Q: The target is uridylate kinase from the Patescibacteria group: MATLAYKRILLKLSGEALGNRGSGIDLAKLQAAANIIKTAKKLGVQIGIVMGGGNWWRKRDAGKRIEPVTSDYIGMLGTVLNSLALRDVLKRNGVRAVVQSFLVTAPGLAKVNIKKAVKDLSAGQVVIFAAGTGKPFVTTDTAAAQRARDIKASAIFKVGDVDGVYTADPNKNRNAKKFSELTFTEAARRRLKIFDQGAYKICQRAKIPLVVFKLSRTNLLKALRGGKVGTIIS

The starting binder is: ERVIIIDVNDFSKLIDILKPNEEVPVLVKFDDGEYYPGTAYVDDDDDDGDPNRVRFYSGDDDDDYFEYLDA

Co-folded model of the target and the binder:
């Protein structure tokens, strides 16, 4: 009998899972992500999602003409765009999903309510949290850690194009080695870039492990069953 | 020893006074006009090509979080 290693996860999806940098949404990538989530839902796992927005907006793309506060709000709105698109494609694939946002509300886009989110997760709905924390200078990784704590997730899965956490940038250093596991204390001490310092502290205090792997159906299902995939930080 | 009090619109200027790996207590006035305690630090994560990012973190249950989460 195969059992879930994690009953409820917070899935952090990068914007690149839905589209290339600066190109907005790629419908083929969006459909692929939705199919992977659908397959995972068949295992009975409860899934909260925090979206990144880098496919719409990167801070360095602003140059010096856009104030940092405004740039962060633009990025947060990009995550709302991604969240709405993912919800609709999930629904068309038979996966019930709702979106909550800290920044804006609209028909189909409710204000964040954690009690409602937990109820919806328990009822088998995917809950997508858009617009990070609604505050500039707070990362989506910190938002993911906070949401995971709020919903009492048993793990955070940070997924995208990165296949794990390395000792150095593997694109710039031939000697970079992938960690199979490490502690939050060590990750923070080394200032590893996969998560920010605030997010490490939240996860450590809440005792919520972070699992980092490249998004694929195989990897997600393996991680949900407790198999070795990517890097686990705990 | 002293908490830095700063408006959110000036927050990025902390890059001029923070050292690498330095974390300082702050009280930030966000756009709602309210002050929020937390920690400011330099995020040197270069995944977006912005090596001089200053970030805000609040690990405590502050009123801002519970107010938004319960509404």
């Amino acid at each position: 009998m195969a059992t879930l290693a994690y009953k409820r996860i917070l899935l952090k999806l990068s914007g690149e899972a839905l589209g290339n940098r600066g190109s907005g949404i790629d419908l083929a990538k969006l459909q692929a992500a939705a199919n992977i989530i659908k397959t995972a839902k068949k295992l009975g796992v409860q899934i909260g999602i925090v979206m990144g927005g880098g496919n719409w907006w990167r801070k360095r793309d602003a140059g010096k003409r856009i104030e940092p506060v405004t740039s962060d709000y633009i990025g947060m709105l990009g995550t709302v765009l991604n969240s709405l698109a993912l919800r609709d494609v999930l629904k068309r694939n038979g996966v019930r999903a709702v979106v909550q946002s800290f920044l804006v509300t609209a028909p189909g886009l409710a204000k964040v309510n954690i009690k409602k989110a937990v109820k919806d997760l328990s009822a088998g709905q995917v809950v997508i949290f858009a617009a990070g924390t609604g505050k500039p200078f707070v990362t989506t990784d910190t938002a993911a850690a906070q949401r995971a704590r709020d919903i009492k997730a048993s793990a955070i899965f940070k997924v995208g194009d990165v296949d794990g956490v390395y000792t150095a940038d593997p694109n710039k250093n031939r000697n970079a080695k992938k960690f199979s596991e490490l502690t939050f204390t060590e990750a923070a001490r080394r200032r590893l870039k996969i998560f920010d310092q605030g997010a490490y502290k939240i996860c450590q205090r809440a005792k919520i492990p972070l699992v980092v792997f490249k998004l694929s159906r195989t990897n997600l299902l393996k991680a949900l069953r407790g198999g070795k995939v990517g890097t686990i930080i705990s | 020893e002293r908490v830095i009090i700063i408006d959110v619109n000036d927050f990025s200027k902390l890059i001029d006074i923070l050292k690498p790996n330095e974390e300082v207590p702050v009280l930030v006035k966000f756009d709602d006009g309210e002050y929020y305690p937390g920690t400011a630090y330099v995020d040197d994560d270069d995944d977006d090509g912005d090596p001089n990012r200053v970030r805000f973190y609040s690990g405590d249950d502050d009123d801002d979080y519970f107010e938004y989460l319960d509404a």

A: Every structure and outcome here is a prediction, with no binding measurement behind it.

Q: Up, down or flat: how do the binder mutations Ser12Ala, Asp45Ser and Arg55Lys affect predicted binding?

A: Up, making this the best design so far. Helix residue Ala12 keeps serine's contact with target Pro68 and Phe137, a nonpolar patch that may suit it better. Strand residue Lys55 still touches target Thr139 but avoids arginine's close approach to the positive Lys59. Loop residue 45 gives up a faint contact with target Lys193. No single mutation can take the credit.

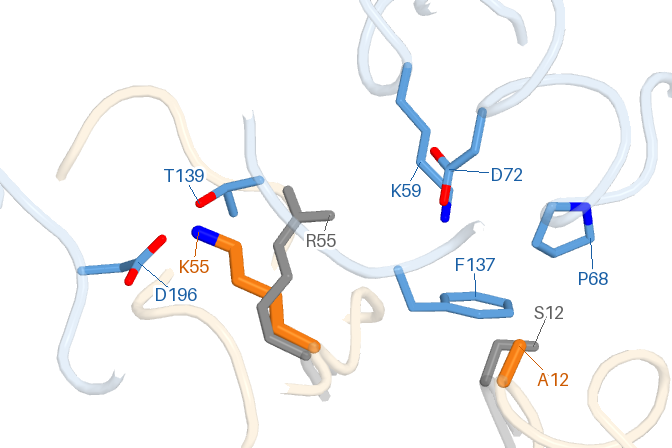
Arg55Lys and Ser12Ala near target Lys59, Pro68, Phe137 and Thr139, with old side chains gray, new ones orange and target residues blue. In every panel, a dashed line is a polar contact in that particular model; the text follows the consensus of the predictions, so the two can differ.

Q: What would you expect from Asp63Pro on that design?

A: Expect roughly unchanged binding, so it is not kept. This loop position loses its salt bridge to target Arg149, but binder Asp61 hydrogen-bonds to that arginine and Asp62 pairs with target Arg205. The neighboring acids may compensate.

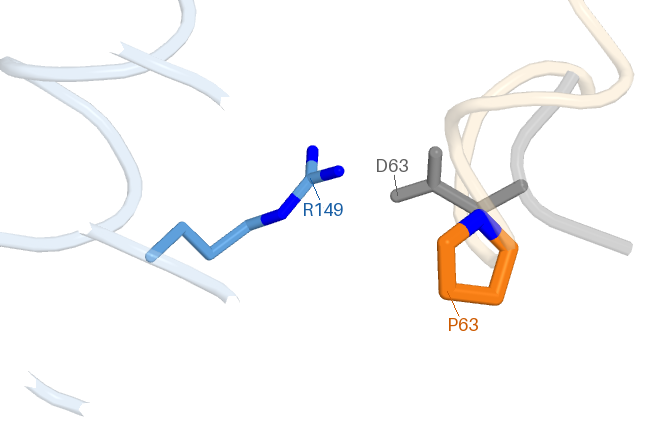
Asp63Pro beside target Arg149.

Q: Does Tyr57Leu strengthen the predicted hold on the target?

A: Yes, and it is carried forward. On this strand, tyrosine lies against target Gly198 and Lys201, whereas leucine meets Gly198 and Ile202. A smaller aliphatic side chain plausibly fits this helix surface better. Binder Tyr41 also gains a hydrogen bond to the Gly198 backbone.

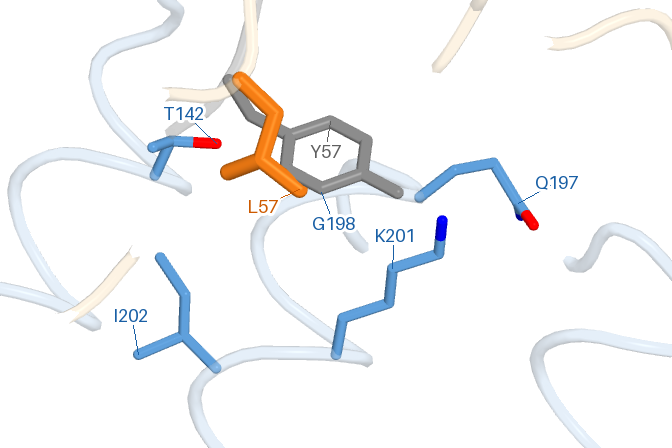
Tyr57Leu among target Gly198, Lys201 and Ile202.

Q: Which way does predicted binding move with Glu23Lys and Phe56Asn?

A: Far down, with no reliable placement of the binder, and both are dropped. Loop residue Glu23 pairs with target Lys201, which a lysine would repel. Strand residue Phe56 rests on target Val138 and bonds backbone to backbone with Phe137, and asparagine would remove its hydrophobic ring. Either change could be responsible.

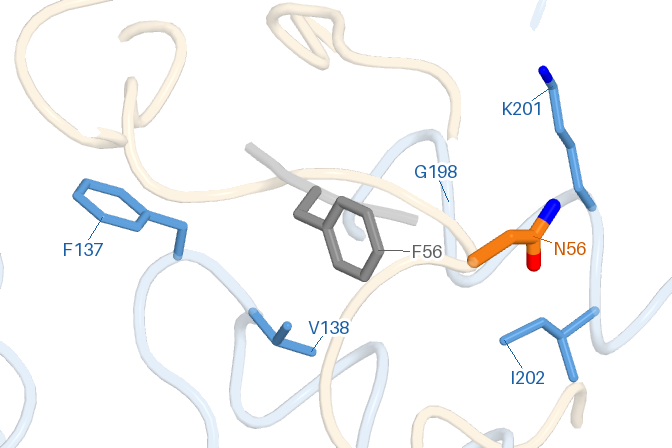
Phe56Asn near target Phe137 and Val138, with the variant laid onto the earlier pose.

Q: What would you expect from Asp50Ser?

A: Expect much weaker binding, so Asp50 stays. It lies in a loop against target Lys59 and Arg60, while serine only grazes Arg60. The binder shifts, and its Tyr41 and Val42 lose hydrogen bonds to target Gly198 and Arg191. The aspartate may help position the loop beside this positive patch.

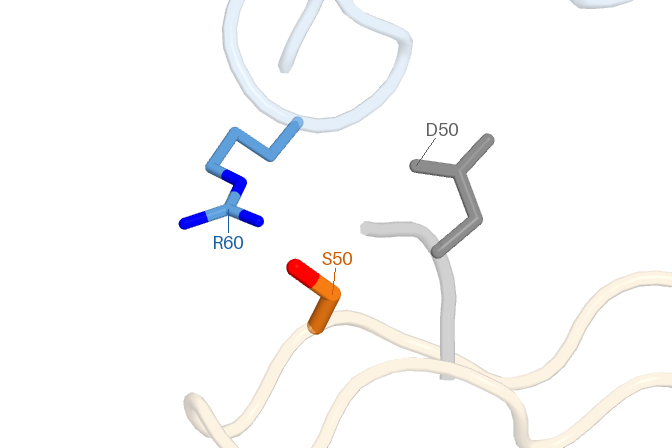
Asp50Ser near target Arg60, with the old binder laid onto the new pose.

Q: Does Phe30Leu tighten binding in the prediction?

A: No, it weakens, and Phe30 stays. Both side chains reach from a strand to target Lys135 and Pro136, but a flat ring may cover them better. Neighboring binder Asp31 also loses its hydrogen bond to target Tyr73.

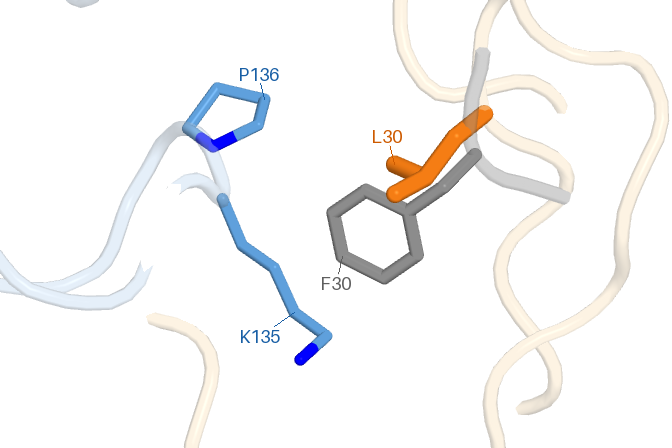
Phe30Leu against target Lys135 and Pro136.

Q: Up, down or flat for Phe30Tyr, Asp50Glu and Arg53Glu together?

A: Down, by prediction, and none is kept. Tyr30 adds a hydrogen bond to the backbone of target Pro136. In the loop, Glu50 keeps target Arg60 but leaves Lys59, which Glu53 now contacts. The binder shifts, and its Tyr41 loses contacts with target Asp196 and Gly198, perhaps outweighing the new salt bridges elsewhere.

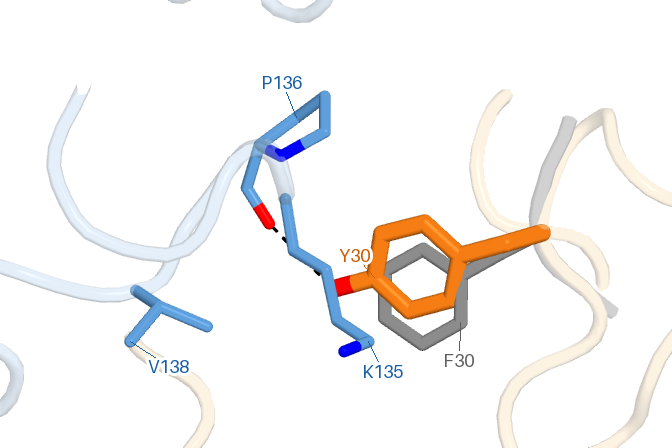
Phe30Tyr near target Lys135, Pro136 and Val138.

Q: What would you expect from Gly49Asp with Asp63Pro?

A: Expect stronger binding, probably, and both join the best design so far. Loop residue Gly49 offers target Arg60 only a backbone hydrogen bond, while aspartate lies against it and forms a salt bridge. Pro63 brushes target Arg205, replacing an aspartate that by now has no steady partner. Its neutral result alone points toward Asp49, although that was in an earlier design.

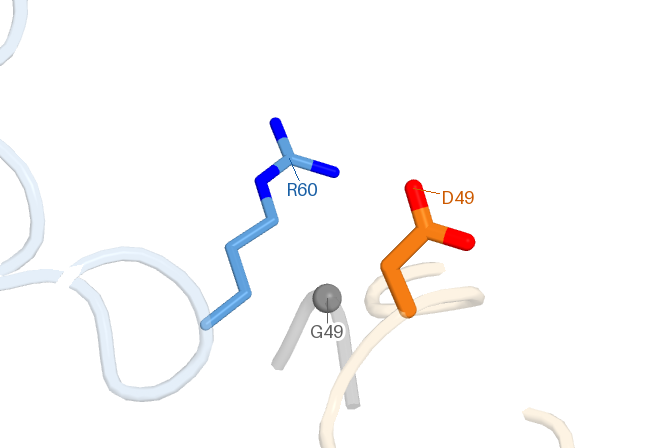
Gly49Asp beside target Arg60, with the old binder laid onto the new pose.

Q: Do Asn9Met and Lys55Glu strengthen the modelled binding?

A: No, it gets weaker, and both are dropped. Met9, in the first helix, makes fuller contact with target Val69. Glu55 removes a positive charge that again sits near target Lys59, but loses lysine's contact with Phe137. Target Asp196 is also nearby, so the charge reversal may trade one repulsion for another.

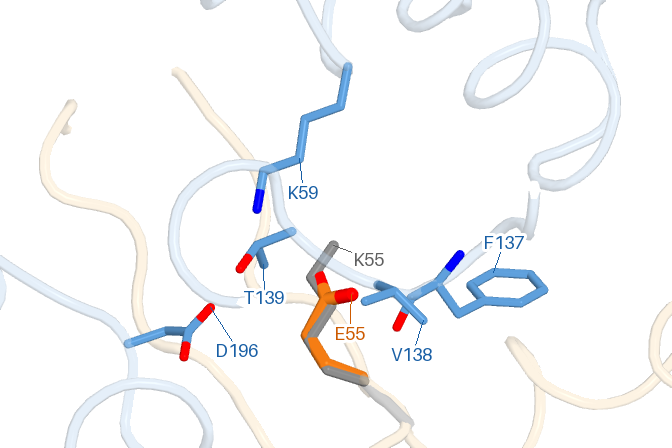
Lys55Glu among target Lys59, Phe137, Thr139 and Asp196.

Q: How does predicted binding respond to Tyr41Arg and Asp48Glu?

A: It is flat, so neither is kept. Strand residue Tyr41 hydrogen-bonds to target Asp196 and the Gly198 backbone. Arginine forms a salt bridge with Asp196 but loses Gly198 and approaches the positive target Arg191, effects that may cancel. Neither acid at loop position 48 has a steady partner here.

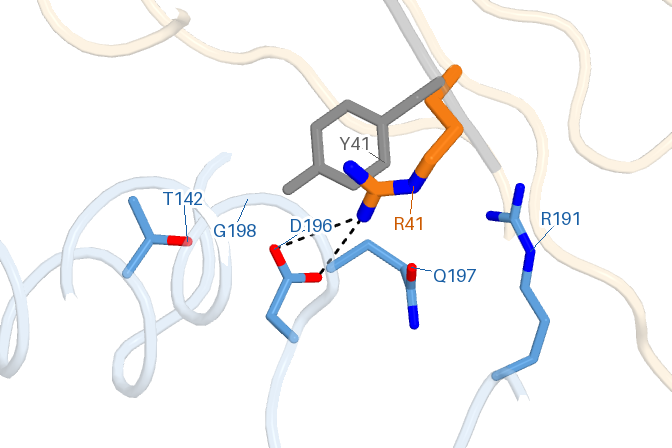
Tyr41Arg near target Arg191, Asp196, Gln197 and Gly198.

Q: What would you expect from Arg53Pro?

A: Expect stronger binding, and it is carried forward. Neither residue holds a contact with the target, so the effect is presumably indirect. Proline may stiffen the loop, and it removes a positive charge that could compete for the loop's acids. Binder Asp44 now pairs with target Lys193, and Asp47 with Arg58 and Arg60.

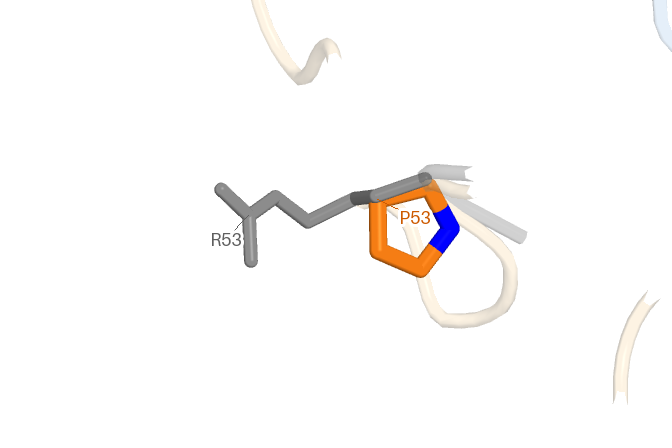
Arg53Pro, with no target residue close enough to draw.

Q: Does Asp50Phe improve the predicted grip?

A: No, it weakens, and Asp50 stays. The ring leaves target Lys59 for Asp72, Gly75, Met76, Thr139 and Thr140. Meanwhile binder Asp48 and Asp49 lose salt bridges to target Lys193 and Arg60. Burying the ring seems to pull the loop out of a better arrangement.

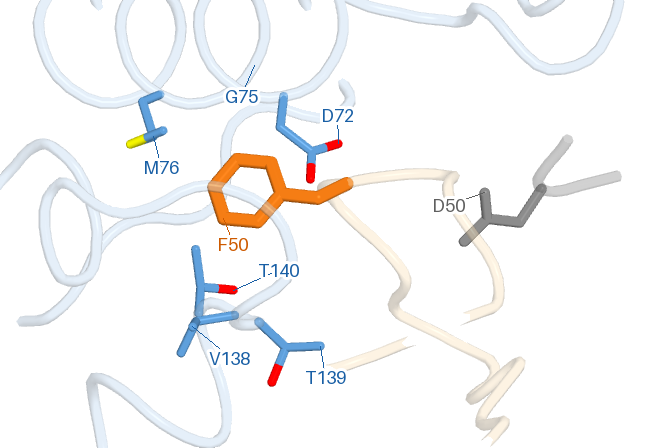
Asp50Phe near target Asp72, Gly75, Met76, Thr139 and Thr140, with the old binder laid onto the new pose.

Q: Up, down or flat with Asn9His, Asn21Thr and Asp44Gln?

A: Flat in the prediction, and none is kept. His9 hydrogen-bonds to target Glu67 and rests against Val69. In the loops, Thr21 loses asparagine's hydrogen bond to target Arg191, and Gln44 loses the salt bridge to Lys193. Gains and losses appear to balance.

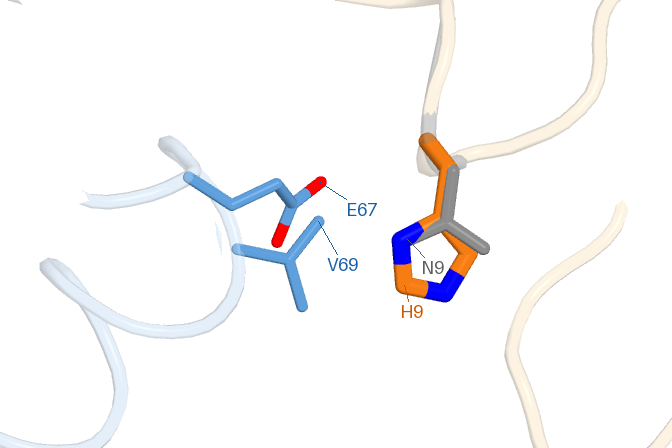
Asn9His beside target Glu67 and Val69.

Q: What would you expect from Ala12Gln with Phe30Tyr?

A: Expect little change, so the best design so far stands. Gln12 keeps alanine's contacts with target Pro68 and Phe137, and Tyr30 again bonds to the Pro136 backbone without evident benefit. This suggests that the earlier loss with Tyr30 owes more to the accompanying loop mutations.

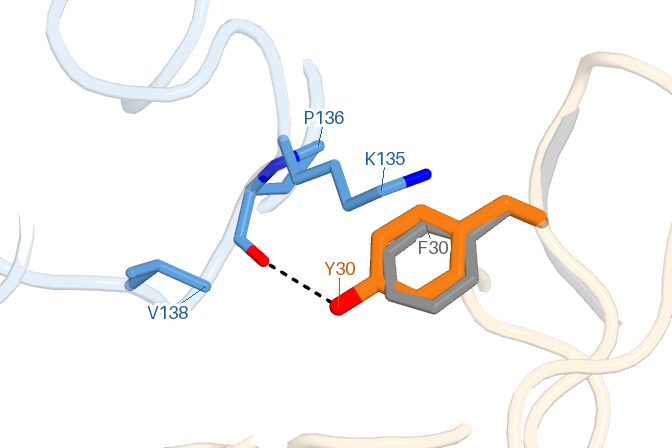
Phe30Tyr beside target Lys135, Pro136 and Val138.

Q: Do Asn52Ile and Lys55Ser strengthen predicted binding?

A: No, it weakens, and both are dropped. Loop residue 52 loses its contact with target Pro68, and the short Ser55 only skims Phe137 and Thr139. Binder Asp47 and Asp49 lose salt bridges to target Arg58 and Arg60. Once more, removing the like charge near target Lys59 is not enough.

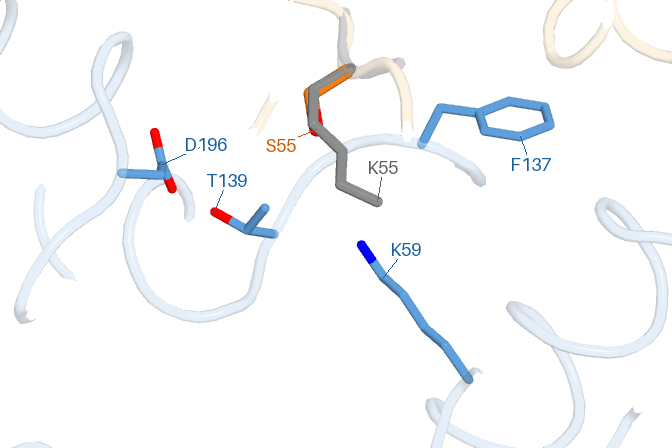
Lys55Ser near target Lys59, Phe137, Thr139 and Asp196.

Q: Which way does the prediction go for Phe11His, Asn21Ser and Asp47Asn?

A: Far down, and none is kept. Helix residue His11 still meets target Phe137 but is more polar, and binder Ala12 loses its contacts. Ser21 scarcely reaches target Arg191, and neutral Asn47 gives up the salt bridges to Arg58 and Arg60. Separate anchors suffer at once, so the blame cannot be divided.

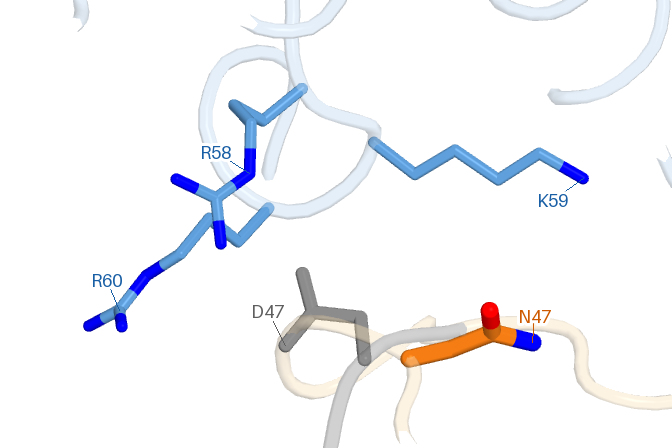
Asp47Asn near target Arg58, Lys59 and Arg60.

Q: What would you expect from Phe11Val, Asn21Gln and Asp43Lys?

A: Expect weaker binding, likely, so these are dropped. Val11 offers target Phe137 less surface, and Gln21 touches Arg191 without the hydrogen bond. Loop residue Asp43 bonds to the backbone of target Gln197 despite sitting near the negative Asp196. Lysine looks like the better charge match, yet it loses that bond and hardly engages.

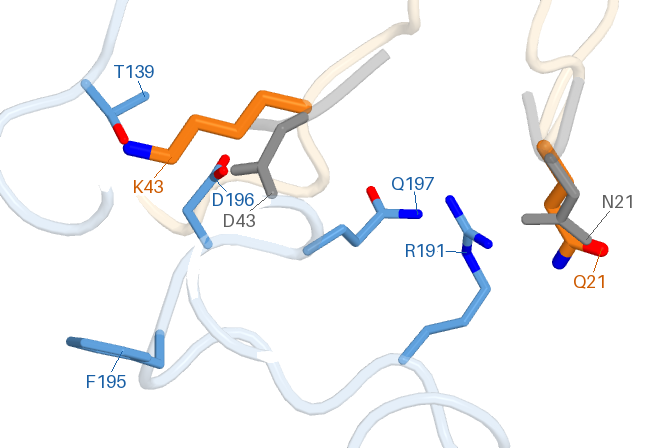
Asp43Lys and Asn21Gln near target Arg191, Asp196 and Gln197.

Q: Do Asp49Glu and Val54Ile strengthen the computed hold?

A: Yes, and both are kept. The longer Glu49 retains the salt bridge to target Arg60 and also lies along it. Strand residue Ile54 settles against target Phe137, which valine only brushes. Extra reach may help at either site, and binder Asp46 and Asp47 also gain contacts with target Lys59.

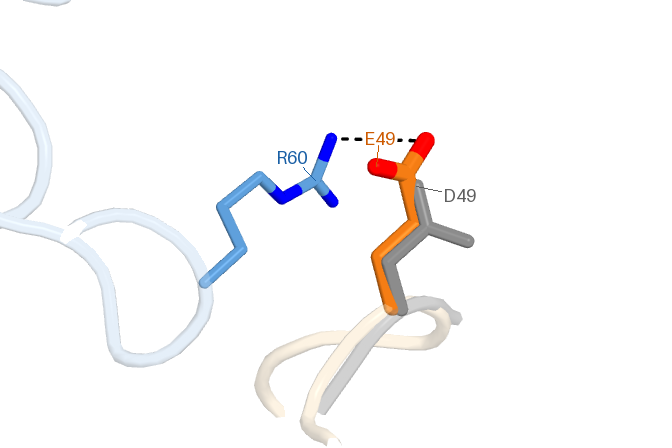
Asp49Glu beside target Arg60.

Q: Which design comes out best overall?

A: The one from that step, predicted to bind far better than the start, with a confidently modelled interface. It carries Ser12Ala, Asp45Ser, Gly49Glu, Arg53Pro, Val54Ile, Arg55Lys, Tyr57Leu and Asp63Pro: ERVIIIDVNDFAKLIDILKPNEEVPVLVKFDDGEYYPGTAYVDDSDDDEDPNPIKFLSGDDDPDYFEYLDA

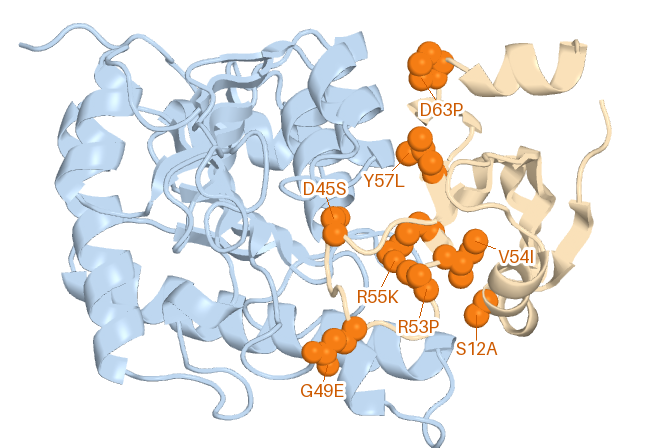
The final complex, with the target pale blue, the binder pale orange and side chains that differ from the start as orange spheres.

Q: What does this target want from a binder?

A: The predictions favor a nonpolar center flanked by acids. Binder Phe11, Ala12 and Ile54 gather around target Phe137, while Phe56 pairs with its backbone. Target Lys135 and Pro136 suit an aromatic residue at binder position 30, and Gly198 and Ile202 suit leucine at 57. Binder Asn21 and Tyr41 supply hydrogen bonds to target Arg191 and Asp196.

Acids at binder positions 46 to 50 face target Lys59 and Arg60, apparently helped by Pro53. Binder Asp44 pairs with target Lys193, Asp61 with Arg149, and Glu23 with Lys201.

The predictions argue against replacing Asp50 or putting leucine at 30. Less certainly, since these come from combined mutations, they disfavor stripping the acids at 23 and 47, losing the phenylalanines at 11 and 56, or replacing Asp43 and Lys55 merely to relieve a nearby like charge.